# Refining a minibinder against a bacterial DUF4256 protein

The target, a bacterial DUF4256 domain-containing protein: MARGIKGKSLREVTRNGVPSVIGGKKELSPRHKEKLLAALKARFEENMNRHEGIKWSHALAKLEANPKKLWSLNEMERTGGEPDVIEFEKKTGKYIFVDCSEESPSGRRSLSYDRDGEENARDHGFGPRGNAVDMAKAMGIAILTEKRYRELQKLGSFDRGTWSWIRTSRKRRSFGCALSGVCIKGNCEVFVAGGSEPTLGRAFRGLLKV

The starting binder, a helical design of 63 residues: SKEERARRLAPLFKETYEEYKEKGKSDEELEDIVKNGIDLVMAVMKSSDYEKAKEMVEEIFFG

The two are predicted to dock like this:
Amino acid sequence: MARGIKGKSLREVTRNGVPSVIGGKKELSPRHKEKLLAALKARFEENMNRHEGIKWSHALAKLEANPKKLWSLNEMERTGGEPDVIEFEKKTGKYIFVDCSEESPSGRRSLSYDRDGEENARDHGFGPRGNAVDMAKAMGIAILTEKRYRELQKLGSFDRGTWSWIRTSRKRRSFGCALSGVCIKGNCEVFVAGGSEPTLGRAFRGLLKV
Amino acid sequence: SKEERARRLAPLFKETYEEYKEKGKSDEELEDIVKNGIDLVMAVMKSSDYEKAKEMVEEIFFG
């Protein structure tokens, strides 16, 4: 959407959620927490196919007990990821939240894959806004693995007109390559491409355990 | 080959383009899908030749 020519970005206009670092801590103000929890609840109730074996009240209790994780979810929300809970992991007692926006998160685009990719992109005249690995770390989340991306694609059709960086091994990165994912009508494709080029349609989807 | 992979992947965005067009999405939204296809071709081919990628995508999308 944003042609980028006179700069108007598309859906990169802030998706909401004011960043909240209170007293140097990664913790939401009561107002931001209330707004986030309301959005998460509404999304939960609108997408019940994602929540097999999960009750909102139980997930909410875990969120209330984990303010730093709630901060991370707010970072996912405000960058356009629309996170939602897709699994309860019995062995750890944790709830798995994944970015479930229909298209790749609009506030996380124009990124190289990692620092090496970012440096290479700048050396070749591109202007990346940063890189996915560092941004995910700053948000306190993990970039989806291929396995998790394919699991997400069983819950809906995601990345039908945009695309997402996929967690890429050090070995594959040593060849200058990184994984990307896209899907059309349930046909998921994960493929290898260069790890450097920032594009207006490619972001990353994250995973958070609470 | 990289070109064969690009020609296999770019048509995936064409289907979304046609669906969005039928749903009455804005011209700007449609243009973004085309550009995402061009960017995908460039990334898969590891090429900076925007005009060549644009020609391939337009051929695939519009014939």

The site centered on the target's strand residues V182, I184, E189 and F191 and a loop running from R160 to W163. From the binder's first helix, R5, L9, L12 and F13 lay against the strands, with F13 also reaching the loop. Binder R8 and E19 formed salt bridges with target E189 and R160, and binder T16 hydrogen-bonded to the R160 backbone.

On the binder's second helix, N36 hydrogen-bonded to the backbone of target G161, and D39 rested against target T199. Binder L40, A43 and V44 covered the target's aromatic pair, W163 and F191.

All structures and outcomes here were computed, not measured. Each design was made from the best design so far and compared with it.

## R8E+D39L

R8E+D39L was predicted to destabilize the complex. Binder R8 had paired with target E189, and D39 had touched target T199, but the variant could not be placed reliably. Reversing the charge at position 8 may have turned attraction into repulsion, although the two replacements could not be judged separately. The starting design was kept.

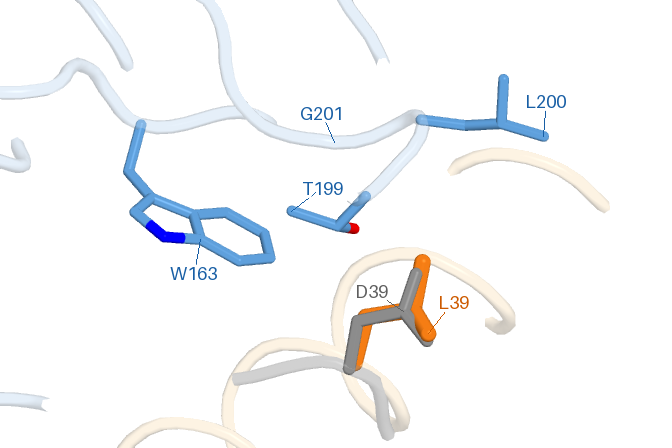
D39L near target W163, T199 and L200, with the old side chain in gray, the new one in orange and target residues in blue. Only one of the repeated predictions is pictured each time, with dashes for its possible hydrogen bonds; the text counts only contacts that most of the models share.

## R5K+F13D

Prediction indicated a less stable complex with R5K+F13D, which was discarded. Binder R5 had leaned on target F191, while F13 had covered target G161, T162 and V182. No trustworthy pose emerged. Lysine preserves arginine's charge, but aspartate in place of phenylalanine puts a small, charged group where a nonpolar ring had been, which was plausibly the greater cost.

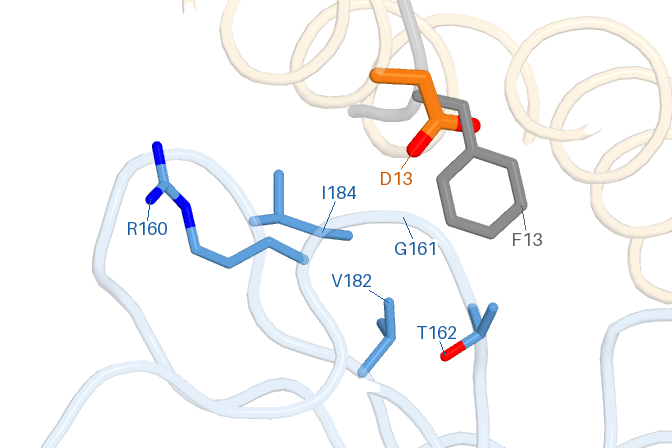
F13D beside target G161, T162 and V182.

## L9I+L12V

L9I+L12V was predicted to stabilize the complex and became the best design so far. Binder position 9 kept its contact with target E189 but exchanged F191 for I184, while position 12 stayed against I184. Both new side chains are hydrophobic and branch close to the backbone. Their shapes may have fitted around I184 better than the two leucines did, though the gain belonged to the pair.

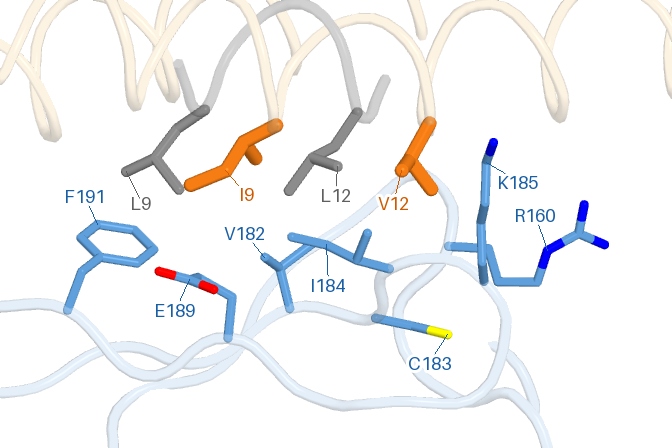
L9I+L12V with target I184, E189 and F191.

## R5A+F13I+E15K+D39E

A large loss of stability was predicted for R5A+F13I+E15K+D39E, so it was dropped. Binder R5 no longer had a regular partner, and E15 only grazed target R160 and K185. Binder F13, however, had touched target R160 through T162 as well as V182, and D39 had met T199. The variant's pose was too uncertain to read. Losing the broad ring and bringing lysine near two positive target residues were both possible causes.

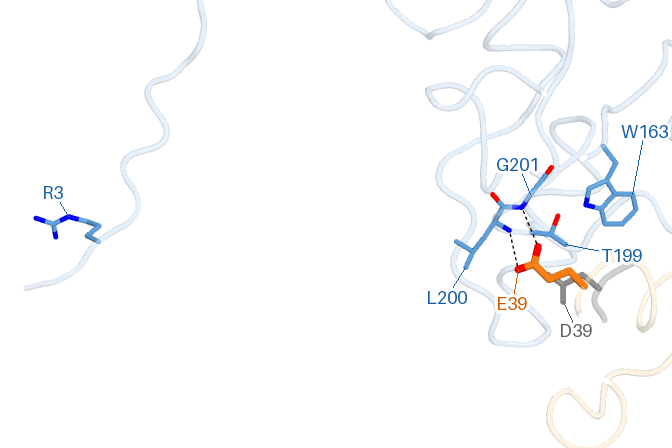
D39E near target W163, T199 and L200.

## E15W+M42D

E15W+M42D was predicted to destabilize the complex severely and was set aside. Binder W15 lay against target K185, which the glutamate had scarcely reached. On the second helix, M42 had made no lasting contact, whereas D42 sat close to the negatively charged target E197. Repulsion there may have outweighed anything the tryptophan offered. Even a position without contacts can be near enough to the target for its charge to matter.

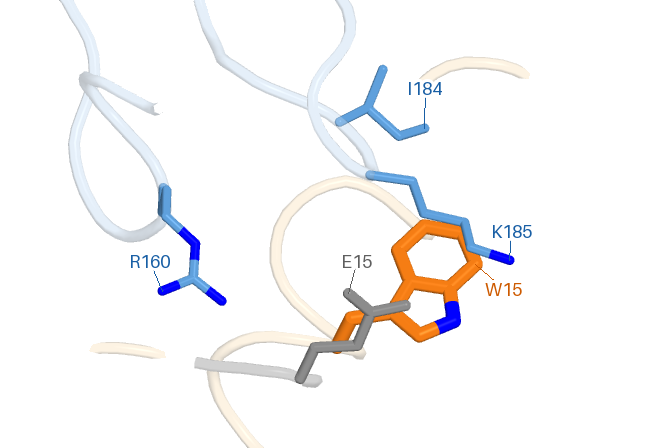
E15W beside target R160, I184 and K185.

## K23R+N36T

With K23R+N36T, the complex was predicted to become much more stable, and both replacements were carried forward. Binder K23 had lacked a steady partner, but R23 formed a salt bridge with target E102, despite lying near the positive R160. Binder T36 traded asparagine's hydrogen bond to the G161 backbone for packing against target G161, T162 and W163.

The binder also shifted. Its Y20 gained a hydrogen bond to target E102, its V12 reached K185, and its E19 came near the like-charged E102. Three contacts disappeared: binder R8 with target E189, F13 with T162, and A43 with W163. The benefit probably reflected this new seating as a whole.

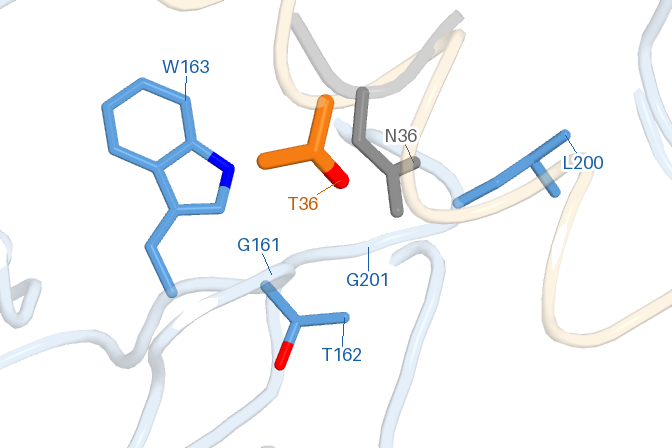
N36T against target G161, T162 and W163.

## K25A+K35Y

K25A+K35Y left the predicted stability essentially unchanged and was not adopted. Binder K25, in a loop, had only brushed target E102, so alanine gave up little. Y35 lay against target L200 as K35 had, and binder D39 picked up a contact with target W163. The ring apparently offered little beyond what lysine's hydrocarbon stem already supplied.

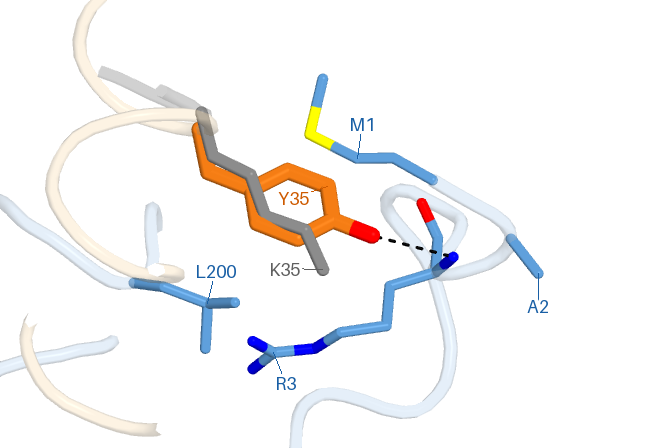
K35Y near target R3 and L200.

## F13Y

On its own, F13Y was predicted to destabilize the complex greatly. Binder F13 had nestled against target R160, G161 and V182, but Y13 met F191 instead, in a shifted pose. Tyrosine adds only a hydroxyl, which suggests that the original niche had neither room nor a partner for a polar tip. That reading also fitted the earlier designs containing aspartate or isoleucine here, if the niche needed both a nonpolar side chain and the shape of a ring. F13 stayed.

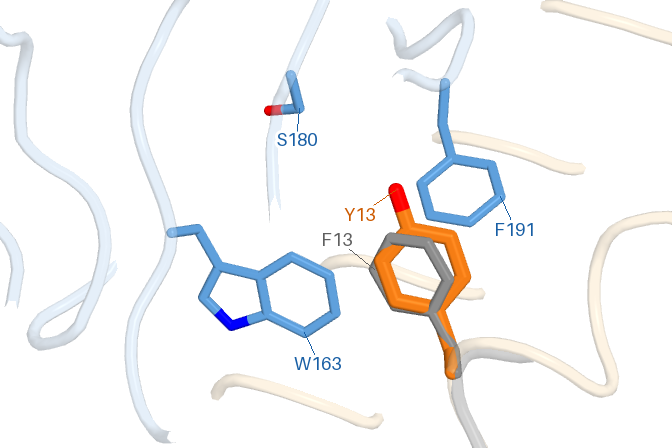
F13Y with target W163, S180 and F191, the old binder laid onto the new pose.

## T36S

T36S lowered the predicted stability of the complex, so threonine was retained. Binder S36 hydrogen-bonded to the backbones of target G161 and G201, replacing threonine's packing against G161, T162 and W163. Serine lacks threonine's methyl group. Since the original asparagine had also made a backbone hydrogen bond here, filling this space seemed to count for more than polar bonding.

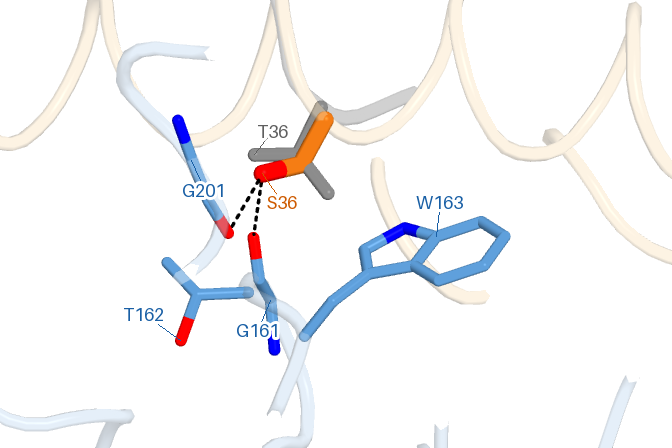
T36S among target G161, T162, W163 and G201.

## E19K+K25Q+D39L+L40G

E19K+K25Q+D39L+L40G was predicted to leave the complex far less stable and went no further. Before the change, binder E19 had paired with target R160, and L40 had covered target W163 and F191. Binder D39 had touched T199, while K25 was peripheral. No dependable pose remained. Lysine could have repelled R160, and glycine both removes a hydrophobic side chain and tends to weaken a helix, so several causes were plausible.

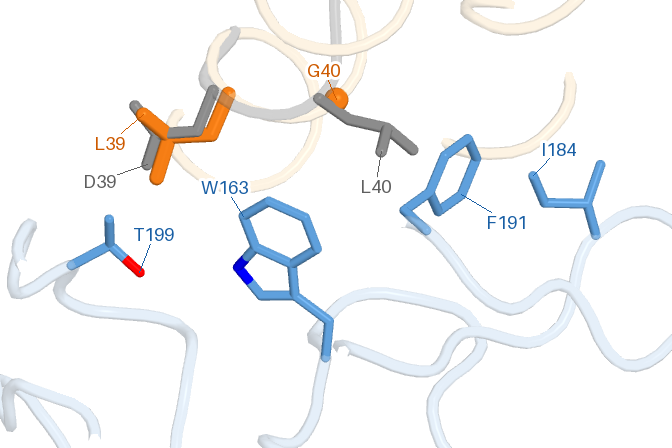
D39L+L40G near target W163, F191 and T199, with the variant laid onto the earlier design's pose.

## I9N+E19N

The prediction for I9N+E19N was also a steep drop in stability, and the pair was rejected. Binder I9 had rested on target I184, and E19 had formed its salt bridge with target R160. The modelling could not settle on a position for the variant. Asparagine is a poor substitute in either role, being too polar for a hydrophobic contact and lacking the charge for an ion pair.

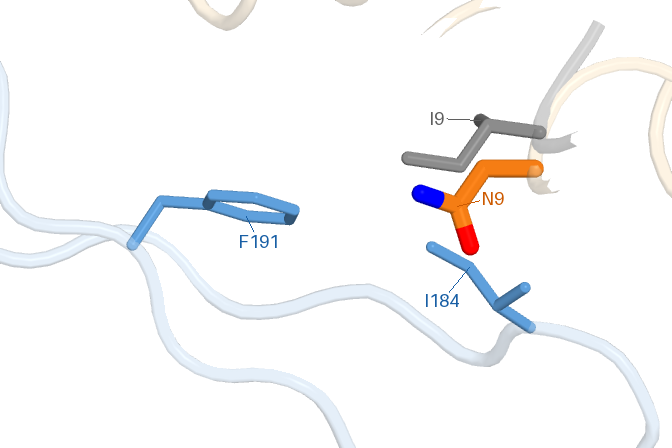
I9N near target I184 and F191, with the variant laid onto the earlier design's pose.

## D32A

D32A was predicted to stabilize the complex and gave a new best design so far. Binder D32 had formed a salt bridge with target R109, whereas A32 sat against target L200. Binder E29 took over the pairing with R109, while E31 gained contact with L200 and D39 with W163. Alanine, which is small and favors helices, may have let the second helix settle closer. The lost salt bridge probably cost little because a neighbor could replace it.

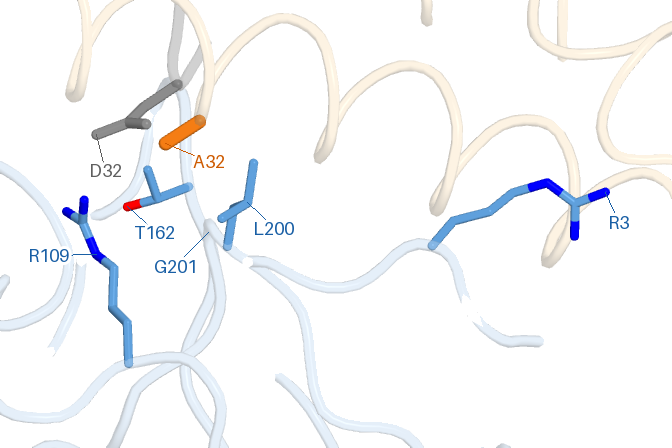
D32A with target R109, T162 and L200.

## V12P+E29P+A32V+D39L

V12P+E29P+A32V+D39L brought a large predicted destabilization and was abandoned. Binder P12 still touched target I184 and K185, and V32 still touched L200. However, P29 lost the salt bridge to target R109, and L39 kept contact with W163 and T199 without aspartate's hydrogen bond to T199. The pose moved, and binder E31 left L200. Proline cannot donate a backbone hydrogen bond, so placing one in each contacting helix may have added strain.

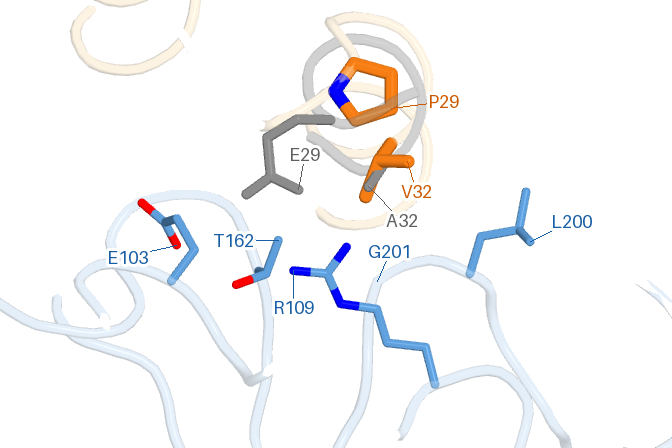
E29P+A32V near target E103, R109 and L200.

## Y50H

Y50H was predicted to make the complex less stable, and tyrosine was kept. Neither side chain at this position in the binder's third helix held a consistent contact with the target. Elsewhere, binder F13 lost touch with target V182. An indirect effect was possible, but the contacts at position 50 did not explain the result.

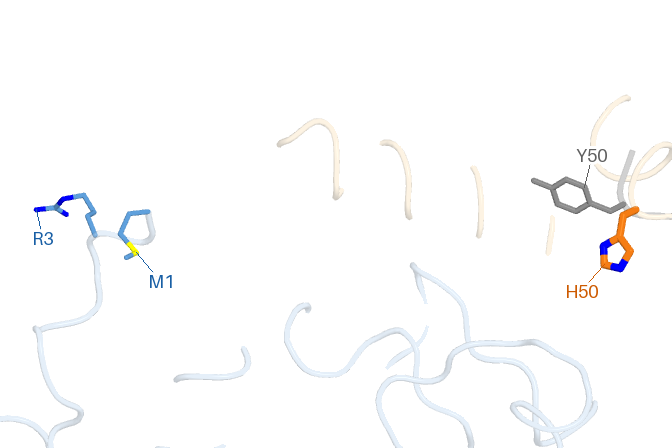
Y50H near target M1 and R3.

## R23K+E29D

R23K+E29D had no clear effect on the predicted stability, so the best design so far stood. Binder K23 lost arginine's salt bridge to target E102 while remaining near R160, and the shorter D29 hardly reached target R109. Both ion pairs thus faded at little apparent cost, perhaps because water competes well for charges at the rim of an interface. This also cautioned against crediting R23 alone for the earlier gain from K23R+N36T.

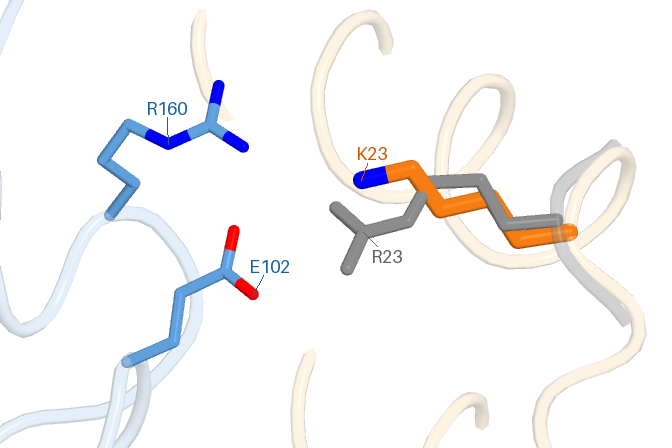
R23K beside target E102 and R160.

## Y20G+E28D+E29V+L40M

The complex was predicted to be strongly destabilized by Y20G+E28D+E29V+L40M, which was not kept. Binder Y20 had both touched and hydrogen-bonded to target E102 and E103. Binder L40 had contacted target W163, V182 and F191, and E29 had paired with R109, while E28 had no stable partner. The variant yielded no credible pose. Removing the tyrosine side chain was a likely contributor, though the more flexible methionine may also have fitted less well.

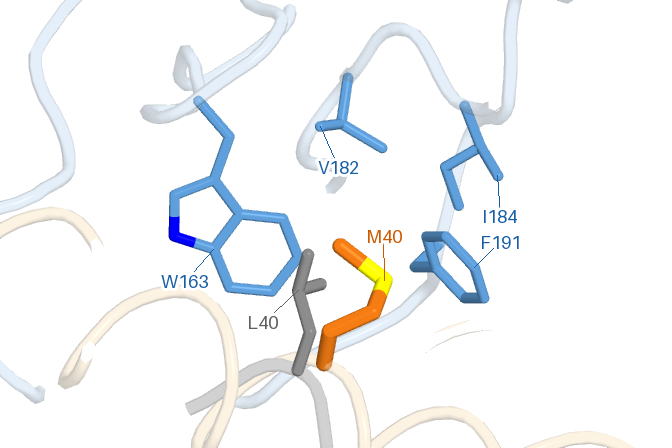
L40M with target W163, V182 and F191.

## V34L+K35E+V41A+A43V

V34L+K35E+V41A+A43V was predicted to stabilize the complex, and all four replacements were kept. Binder E35 maintained the contact with target L200 and added a salt bridge to target R3, which lysine's positive charge could not have done. Binder A43 had only skimmed target F191, but the larger V43 reached W163, F191 and A193.

Binder D39 also paired with R3, although it lost its hydrogen bond to T199 and lay near the like-charged E197. Positions 34 and 41 had no persistent target contact before or after. The new charge pairing and fuller hydrophobic coverage offered likely explanations, but no replacement was tested alone.

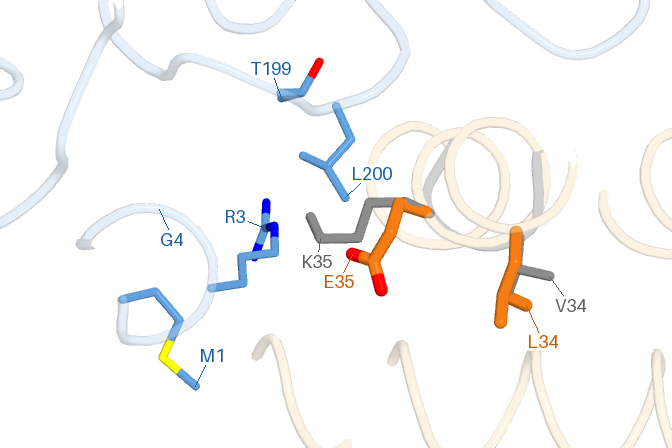
V34L+K35E near target R3, T199 and L200.

## The best design overall

The best design carried L9I+L12V+K23R+D32A+V34L+K35E+N36T+V41A+A43V. It was predicted to form a far more stable complex than the starting binder, and its interface was modelled with confidence. Its third helix also reached the target, with binder Y50 against target R3 and binder E51 against target M1.

Its sequence: SKEERARRIAPVFKETYEEYKERGKSDEELEAILETGIDLAMVVMKSSDYEKAKEMVEEIFFG

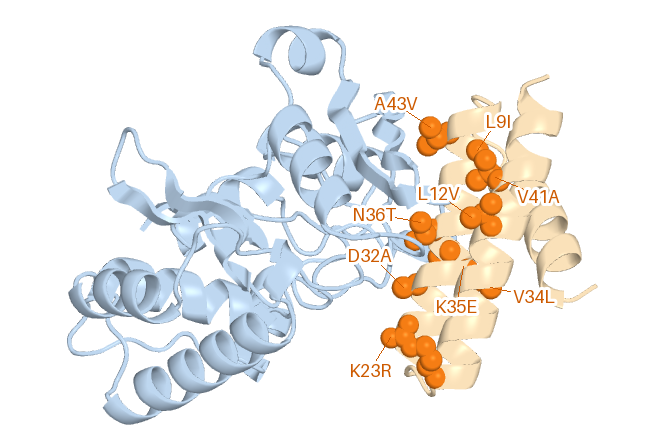
The whole final complex, with the target in pale blue, the binder in pale orange and the side chains that differ from the start as orange spheres.

## What this target wants from a binder

The predictions favored a closely fitted, largely nonpolar center. On the binder, that meant phenylalanine at 13 against target G161 and V182, threonine at 36 against the G161 to W163 loop, and a small alanine at 32. These preferences had support from single replacements, as did keeping Y50. Combined replacements also favored branched hydrophobic residues at 9 and 12 beside target I184, and leucine at 40 with valine at 43 over W163 and F191.

Around that center, the favored design placed binder E19 opposite target R160, Y20 against E102 and E103, and acidic residues at 35 and 39 near R3. The salt bridges from binder positions 23 and 29 appeared more dispensable.

The predictions argued against a polar group at binder position 13 and against trading the packing at 36 for hydrogen bonds. Less directly, they disfavored a polar residue at 9, loss of the negative charge at 19, an acid at 42 beside target E197, and glycine or proline in the contacting helices.